# Tuning an antibody against a Saprospira protein

The target is a muconolactone isomerase domain-containing protein from Saprospira, and the sequence used here may be just one domain of it.

Target sequence: MENYYMLEFEVPAEMQSHVEARSAEHHAKVEELMAQGRIQSFSYSANALRSWAIVRASSAIEVMRLIQELPLQDCMIPSIISLESHHAAAPALAVAAQ

The binder is an antibody Fv, numbered sequentially along each chain.

Starting design: VH: QVQLQQSGAELVKPGASVKLSCKASGYNFISSASYWVKQRPGQGLEWIGEIWPFNDLTNFNEKFKSKATLTVDKSSSTAYMQLSSLTSEDSAVYYCTRGPHLEYWGQGTLVTVSA VL: DIQMTQSPASLSVSVGETVTITCRASENVGDKLAWYQQKQGKSPQLLVYAASKLADGVPSRFSGSGSGTQYSLKINSLQSEDFGSYYCQHNRSDWITFGGGTKLEIK

The two are predicted to dock like this:
């Protein structure tokens, strides 16, 4: 009953110093959510002032609540897209499990 | 600093509707929901529902789905809750609250439904 | 939907005593559990979030804990300003549910 969502976060240029100030706290929270299996992947581009995440959730409400947990949520503009399918290269050690 | 200012007390007749407001300041509405909670006199807290300003997505306690309508005016950072077909069971204090842990609360709006 | 059973419903205690309030969930809610204090005539105030983290400004005599489906709020050396009502709350599912509350009264 779980779905995949693509999250895109845009960082307004005026917020860049706020992002830098809290980036360590944000990264720690992202790692926590990845360990829980709620975030599947996370990517950031300083050049584009954007980040991306793929999340597993049972509803869009769960995705929205996950976004509220993020330390940088006040500094970013989210976009949420429901994914029909999600395929990723498995790590070599994990391939046999799924 | 985060502040949630709710509209004033309402005295209304059975069968009428009322629209309550909650104006937010000091808080970014990006990724920020407004939550609504009911408390009858001398009783506990009951979650009504939530609305997300950037996409108007709503989620309700099933008990309130036909009772409450949630809306947002993004330009004024104000959330609204309309309660319809009022009965004496709707007499309560209604709170708005925000934040990932519902840590910011308005002062509450007393609604009294009286013939 | 996850049910929350909070106990006791009320408790009469003296200043200086240690109090434990419990909240039992019908399913594991993980760290999606919070505790709120509501003083007479006031809005609720967050005490504990993520099961065990104190909110800013909350005195260290308050502590939250929990394992499995059982969660507790402990108040050490109760002060006169601690009287009021206490609620647990979860948001593990799409639903937000408050416990039935515990009224803490001065003996």
């Amino acid at each position: 009953m779980e779905n995949y969502y693509m999250l895109e976060f845009e960082v307004p240029a005026e917020m860049q110093s706020h992002v830098e100030a809290r980036s360590a706290e944000h990264h720690a929270k992202v790692e926590e959510l990845m360990a829980q299996g709620r975030i599947q992947s996370f990517s950031y581009s300083a050049n584009a002032l954007r980040s991306w995440a793929i999340v597993r959730a049972s509803s869009a409400i769960e995705v929205m609540r996950l976004i509220q947990e993020l330390p940088l949520q006040d500094c970013m503009i989210p976009s949420i897209i429901s994914l029909e399918s999600h395929h990723a290269a498995a790590p070599a050690l994990a391939v046999a499990a799924q | 600093q985060v502040q949630l200012q709710q509209s004033g007390a309402e005295l209304v007749k059975p069968g009428a509707s009322v629209k309550l407001s909650c104006k937010a300041s000091g808080y970014n509405f990006i990724s920020s929901a407004s939550y609504w909670v009911k408390q009858r006199p001398g009783q506990g807290l009951e979650w009504i529902g939530e609305i997300w300003p950037f996409n108007d997505l709503t989620n309700f306690n099933e008990k309130f789905k036909s009772k409450a309508t949630l809306t947002v005016d993004k330009s004024s950072s104000t959330a609204y809750m309309q309660l319809s077909s009022l009965t004496s069971e709707d007499s309560a204090v209604y709170y708005c609250t925000r934040g990932p842990h519902l840590e910011y609360w308005g002062q509450g709006t007393l609604v009294t439904v009286s013939a | 939907d996850i049910q929350m059973t909070q106990s006791p419903a009320s408790l009469s205690v003296s200043v200086g005593e240690t109090v434990t309030i419990t909240c039992r969930a019908s399913e594991n809610v993980g760290d999606k559990l919070a505790w709120y204090q509501q003083k007479q005539g006031k809005s609720p105030q967050l005490l504990v979030y993520a099961a065990s983290k104190l909110a800013d400004g909350v005195p260290s005599r308050f502590s939250g804990s929990g394992s499995g489906t059982q969660y507790s709020l402990k108040i050490n050396s109760l002060q006169s300003e601690d009287f009021g009502s206490y609620y647990c709350q979860h948001n593990r599912s799409d639903w937000i549910t408050f416990g039935g509350g515990t009224k803490l009264e001065i003996k």

The site centres on a target helix bearing the hydrophobic A60, I61 and M64, the positive R65, the polar Q68 and the negative E69. Beside it lie a loop containing Q73 and D74 and a strand containing P78. All structures and changes in binding here are computed, and none has been checked by experiment. Each step modifies the incumbent, the best design so far, and is judged against it.

## 1. Heavy-chain Y27S + I30Y + E50D

The predicted outcome of heavy-chain Y27S + I30Y + E50D is a loss of binding. In the incumbent, Y27 has no stable target contact, I30 grazes target I77, and E50 in CDR-H2 forms a salt bridge with target R65. The variant cannot be placed reliably on the target. The shorter aspartate may struggle to reach R65, but the substitutions are not tested separately.

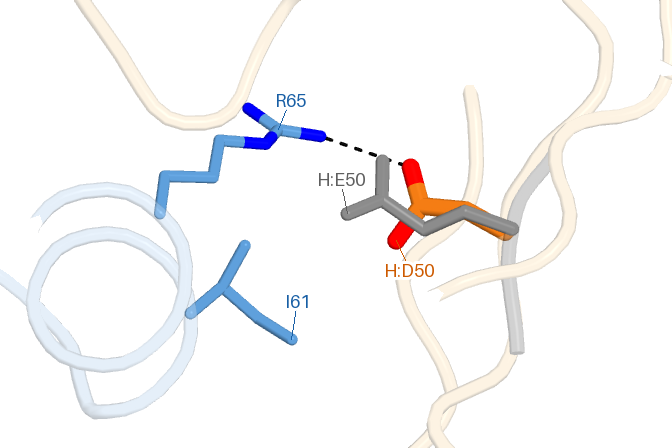
Heavy-chain E50D near target I61 and R65, with the old side chain gray, the new one orange and target residues blue. These views use one predicted model apiece and draw its polar contacts as dashes; only those that persist from model to model count as bonds in the text.

## 2. Heavy-chain N28L + S31L + W52Q

With heavy-chain N28L + S31L + W52Q installed, the antibody is predicted to be an inferior binder. N28 had hydrogen-bonded to the backbone of target D74, S31 had brushed the site, and W52 had rested against target M64, R65 and Q68. No trustworthy pose emerges. Losing the polar amide or the broad aromatic ring could be responsible, though neither is isolated.

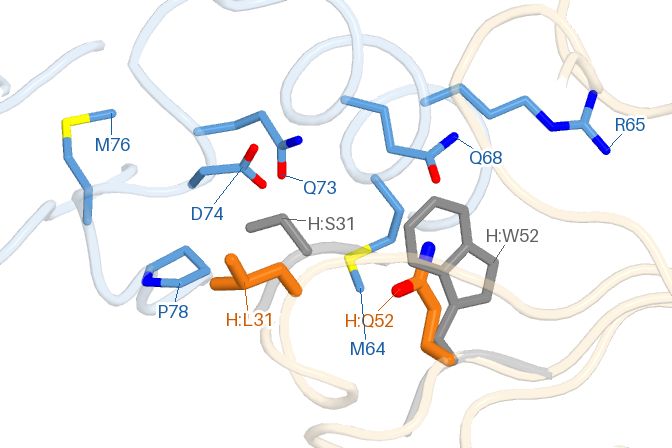
Heavy-chain S31L + W52Q overlaid on the earlier design's pose, near target M64, R65, Q68 and D74.

## 3. Light-chain R92E

With light-chain R92E, predicted affinity stays about where it was. The CDR-L3 arginine only skims target E62, and the glutamate makes no lasting contact. This position is probably too peripheral for its charge to matter, and the incumbent stands.

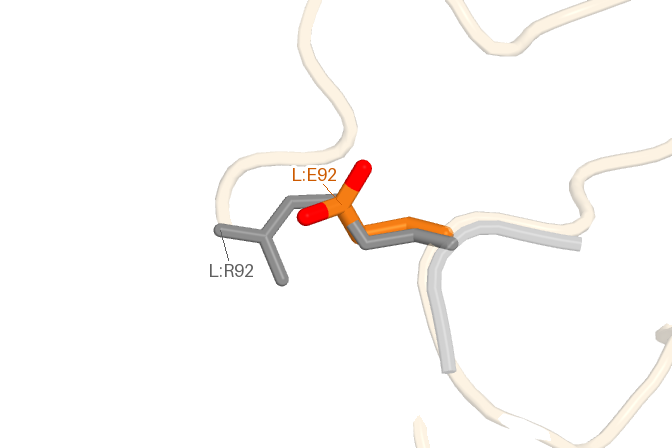
Light-chain R92E, with no target residue close enough to be drawn.

## 4. Heavy-chain I30F and light-chain D31S + D94S

Heavy-chain I30F with light-chain D31S + D94S brings no real change in predicted binding. F30 finds no steady partner. The serines remove negative charges near target E32 and E62, while position 94 keeps its backbone hydrogen bond to target R65 and loses its bond to target S59. The effects may be small or may cancel, and none of these substitutions is kept.

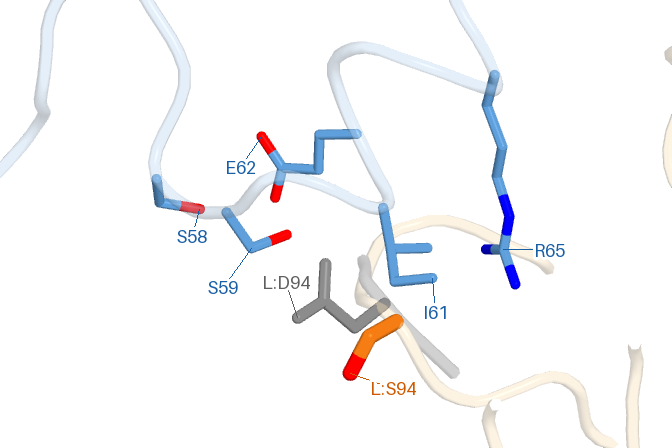
Light-chain D94S near target S59, E62 and R65.

## 5. Light-chain D94N

With light-chain D94N in place, the model expects an equivalent binder. Asparagine preserves the hydrogen bonds to target S59 and R65 while removing the charge near target E62. This cleaner comparison suggests that the apparent repulsion costs little, and D94 stays.

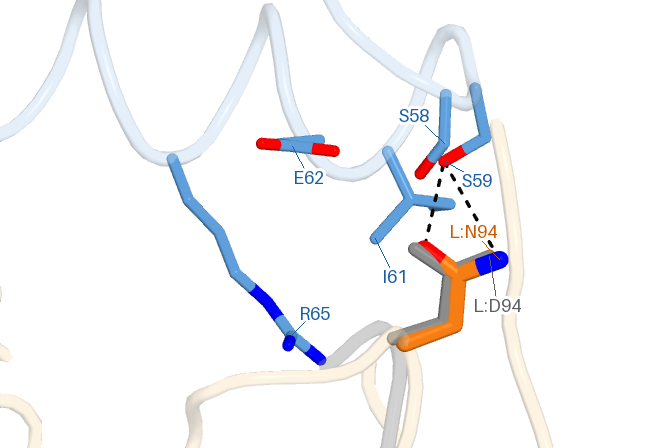
Light-chain D94N beside target S59, E62 and R65.

## 6. Heavy-chain Y35S

With heavy-chain Y35S, predicted affinity falls. The CDR-H1 tyrosine hydrogen-bonds to target Q68, and the serine variant has no dependable pose. Serine keeps a hydroxyl but gives up both reach and bulk, so the missing ring, which may support the surrounding loops, could matter more than the bond.

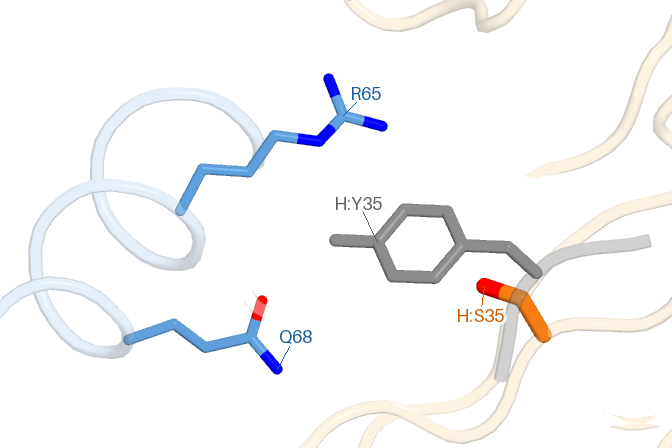
Heavy-chain Y35S near target R65 and Q68.

## 7. Light-chain S93A

The computed outcome of light-chain S93A is essentially unchanged binding. Both residues hydrogen-bond to target R65 through their own backbone, which probably explains why the hydroxyl is dispensable. The starting design remains the incumbent.

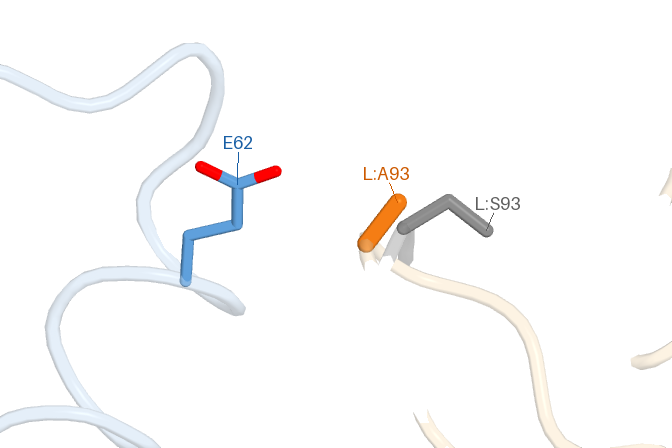
Light-chain S93A near target E62.

## 8. Heavy-chain P100L

Heavy-chain P100L is predicted to make a superior binder. Proline in CDR-H3 lies against target Q68, while leucine extends to target E69 as well. Polar residues have nonpolar stretches in their side chains, and covering more of these plausibly explains the gain. It comes even though heavy-chain Y35 loses its hydrogen bond to Q68. L100 is carried forward.

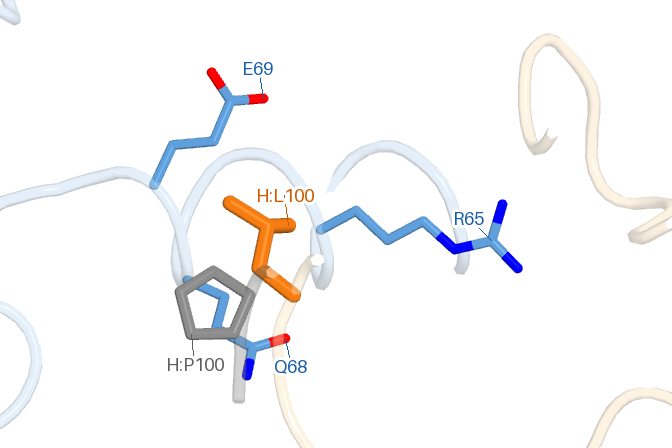
Heavy-chain P100L beside target R65, Q68 and E69.

## 9. Heavy-chain W52Y

With heavy-chain W52Y, predicted affinity rises. Tryptophan covers target M64, R65 and Q68, whereas tyrosine keeps only M64. Elsewhere in the heavy chain, however, S31 gains a hydrogen bond to the backbone of target Q73, Y35 regains its bond to Q68, and F54 reaches target I80. The smaller ring may let neighbouring residues settle better. Y52 joins the incumbent.

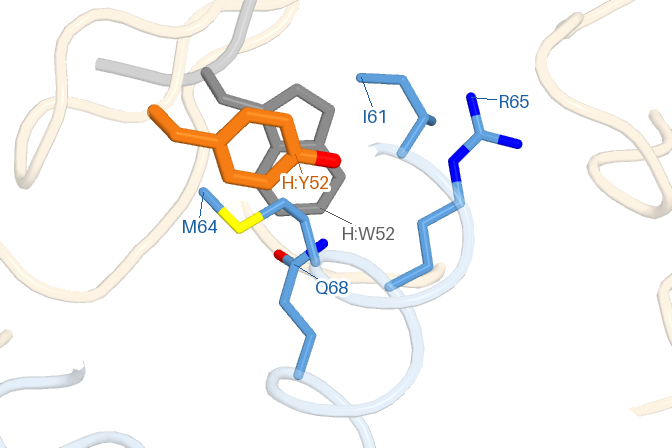
Heavy-chain W52Y near target I61, M64, R65 and Q68.

## 10. Heavy-chain S31L

The predicted outcome of heavy-chain S31L is a gain in binding. Serine's bond to the backbone of target Q73 gives way to leucine packing against target D74 and hydrogen-bonding through its own backbone to target Q68. Heavy-chain Y52 also meets Q68, although some contacts of heavy-chain N28, Y35 and F54 lapse.

The larger side chain probably fits better against the target loop, and L31 is kept. It was also part of step 2, which shows why a group's result cannot be assigned to each member.

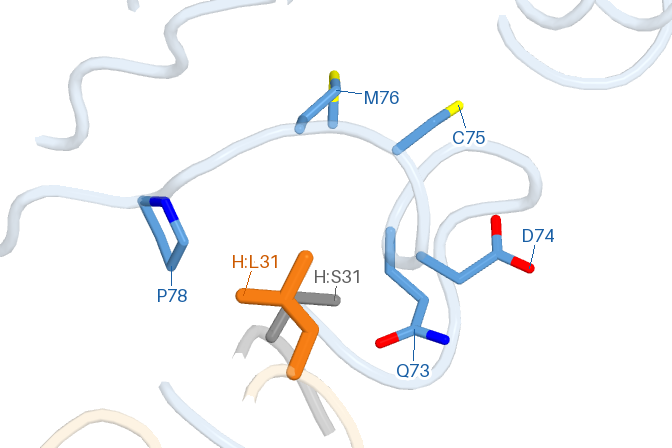
Heavy-chain S31L beside target Q73, D74 and P78.

## 11. Heavy-chain E50R

With heavy-chain E50R installed, the antibody is predicted to be a far poorer binder. Glutamate pairs with target R65, and the arginine variant yields no credible pose. Reversing the charge probably turns attraction into repulsion, with added bulk besides. E50 is retained.

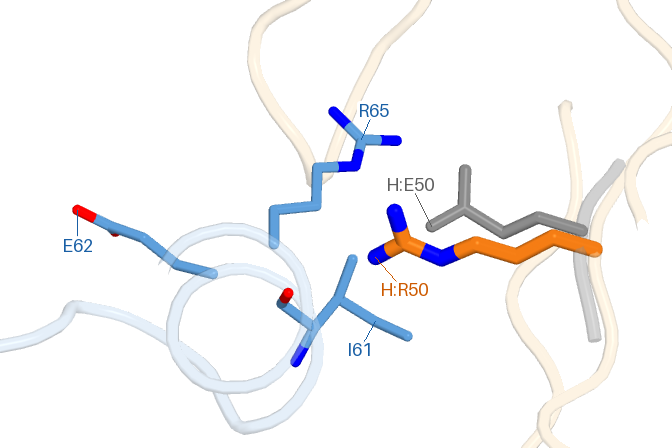
Heavy-chain E50R overlaid on the earlier design's pose, near target I61, E62 and R65.

## 12. Heavy-chain Y52F

With heavy-chain Y52F, computed affinity drops. Tyrosine contacts target M64 and Q68, while phenylalanine contacts target I61 and M64. Heavy-chain L31 also shifts towards target Q73 and P78, losing its backbone bond to Q68 and its packing on target D74. The hydroxyl may help position the ring near Q68, although no hydrogen bond from it is seen. Y52 stays.

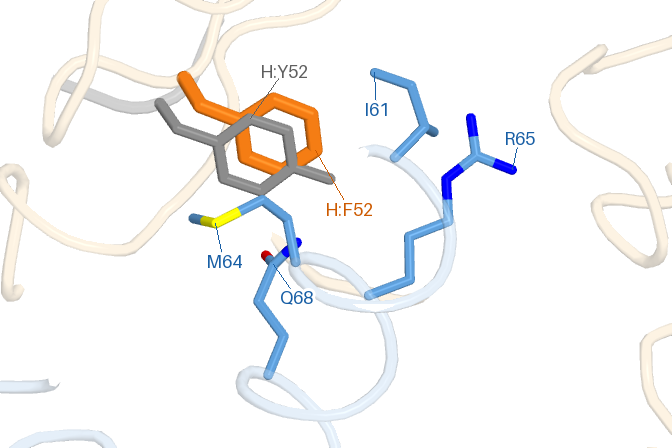
Heavy-chain Y52F near target I61, M64, R65 and Q68.

## 13. Heavy-chain L100E

Heavy-chain L100E leads to a predicted loss of binding. In the current incumbent, leucine lies against target R65, Q68 and E69. Glutamate keeps Q68 and E69 but puts a negative charge beside the acidic E69, a likely penalty. Heavy-chain N28 and L31 also lose hydrogen bonds, though Y35 regains its own. L100 remains.

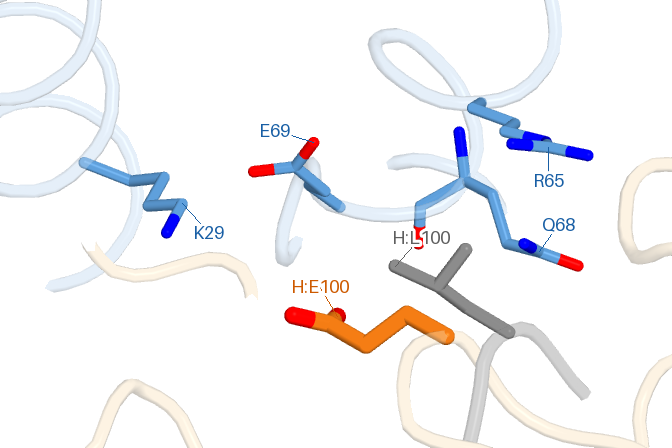
Heavy-chain L100E near target R65, Q68 and E69.

## 14. Heavy-chain F54I

With heavy-chain F54I in place, the model expects a stronger binder. Both CDR-H2 side chains rest on target P78, so the local contact does not explain the gain. Heavy-chain L31 adds a backbone hydrogen bond to target Q73, heavy-chain Y52 reaches target I61, and light-chain D31 no longer sits close to target E32, while heavy-chain N28 loses its bond to target D74. The more compact isoleucine may allow better seating overall, and it enters the incumbent.

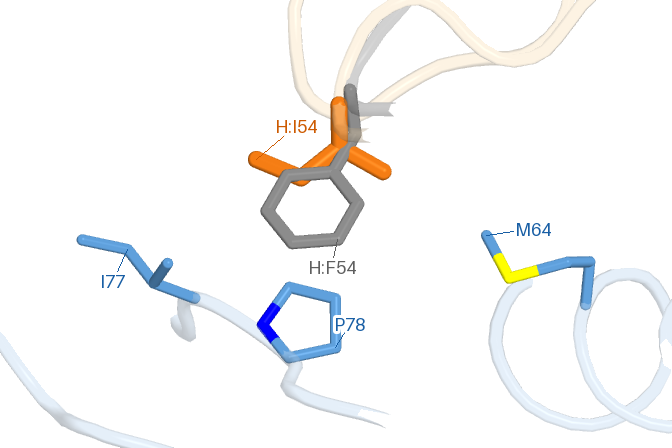
Heavy-chain F54I beside target M64, I77 and P78.

## 15. Heavy-chain H101Y

With heavy-chain H101Y, predicted affinity holds about level. Neither side chain engages the target consistently, despite belonging to CDR-H3. Heavy-chain L31 loses its bond to target Q73 at no evident cost, and the incumbent is unchanged.

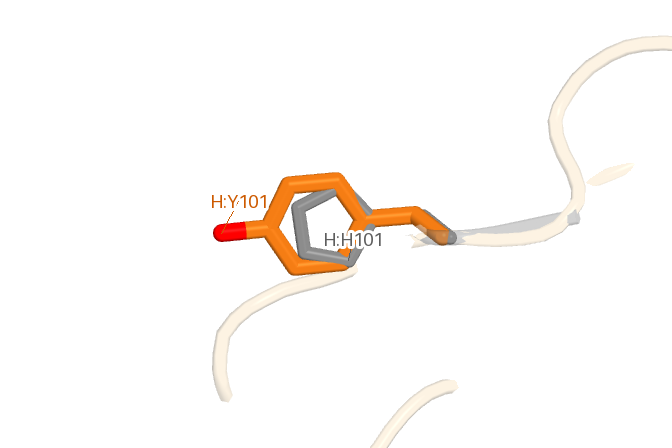
Heavy-chain H101Y, with no target residue near enough to be drawn.

## 16. Heavy-chain Y35F + L57F and light-chain D94S

The predicted outcome of heavy-chain Y35F + L57F with light-chain D94S is no real change in binding. F35 cannot make the hydrogen bond to target Q68 that Y35 makes in this incumbent. F57 adds target M64 to leucine's contacts with target A60 and I61, and S94 drops the bond to target S59 while keeping the backbone bond to target R65.

The set is not kept. Compared with step 6, it hints that the ring at position 35 matters more than the hydroxyl, though the added packing could mask a loss.

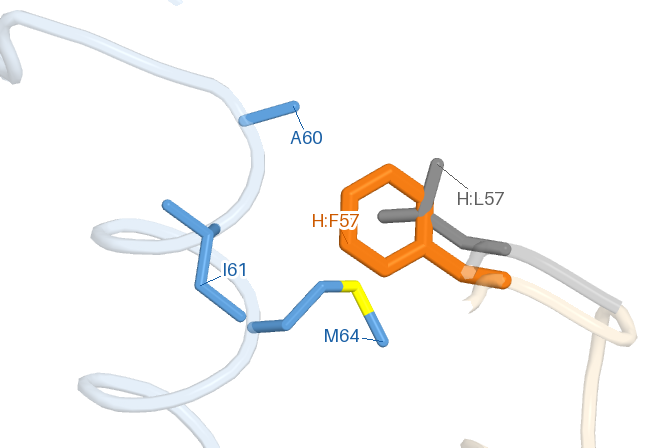
Heavy-chain L57F near target A60, I61 and M64.

## 17. Heavy-chain S32Y + T58S and light-chain I96W

With heavy-chain S32Y + T58S and light-chain I96W installed, the antibody is predicted to be a superior binder. S32 in CDR-H1 only grazes target Q68, whereas tyrosine lies against target Q73 and D74 and hydrogen-bonds to D74. Position 58 stays marginal to target I61, and W96 in CDR-L3 takes over isoleucine's packing on target R65. Heavy-chain L100 loses contact with R65, and light-chain D94 loses its bond to target S59.

The tyrosine's new contacts are a plausible cause, as is tryptophan's affinity for arginine in general, but no substitution is isolated. All are carried forward.

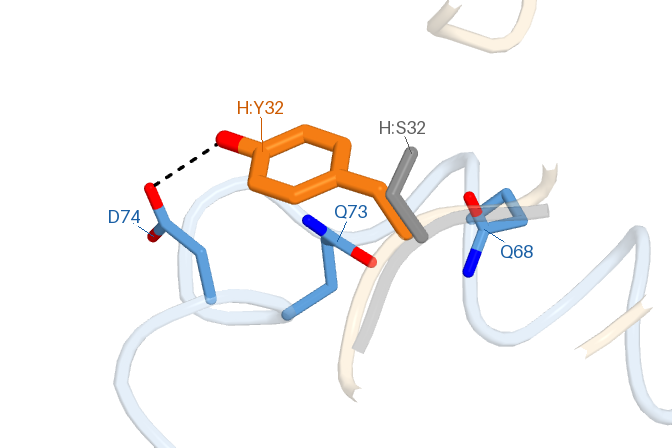
Heavy-chain S32Y beside target Q68, Q73 and D74.

## The final design

The best design carries heavy-chain S31L + S32Y + W52Y + F54I + T58S + P100L and light-chain I96W. It is predicted to bind far better than the starting design, with a confidently modelled interface.

Final design: VH: QVQLQQSGAELVKPGASVKLSCKASGYNFILYASYWVKQRPGQGLEWIGEIYPINDLSNFNEKFKSKATLTVDKSSSTAYMQLSSLTSEDSAVYYCTRGLHLEYWGQGTLVTVSA VL: DIQMTQSPASLSVSVGETVTITCRASENVGDKLAWYQQKQGKSPQLLVYAASKLADGVPSRFSGSGSGTQYSLKINSLQSEDFGSYYCQHNRSDWWTFGGGTKLEIK

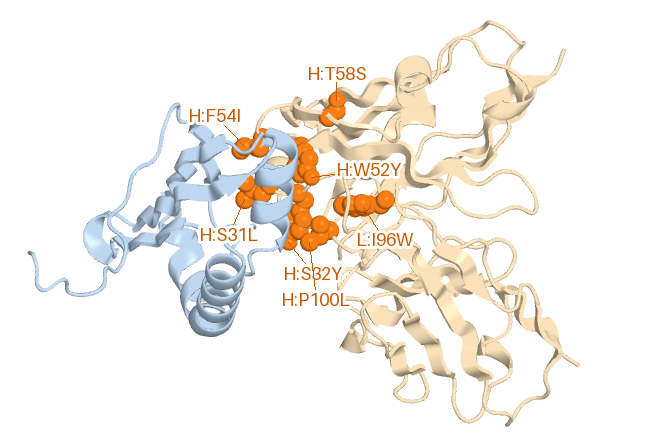
The whole final complex, with the target pale blue, the binder pale orange and side chains that differ from the start shown as orange spheres.

## What this target wants from a binder

The predictions favor a binder built around the target helix. Target R65 is best met by an acidic side chain, here heavy-chain E50, and also receives backbone hydrogen bonds from light-chain S93 and D94. Target Q68 and E69 suit a nonpolar cover from heavy-chain L100, with light-chain K32 supplying a salt bridge to E69. Heavy-chain L57 covers target A60 and I61, while at heavy-chain 52, facing target I61, M64 and Q68, tyrosine is preferred to tryptophan or phenylalanine.

Along the adjacent loop and strand, the predictions favor leucine at heavy-chain 31 against target D74 and isoleucine at heavy-chain 54 against target P78. Heavy-chain Y32 and light-chain W96 are supported only as part of a group.

The predictions argue against a positive charge at heavy-chain 50, a negative charge at heavy-chain 100, and shrinking the ring at heavy-chain 35 to serine. They show little to gain from the substitutions tried at light-chain 92 to 94 or heavy-chain 101.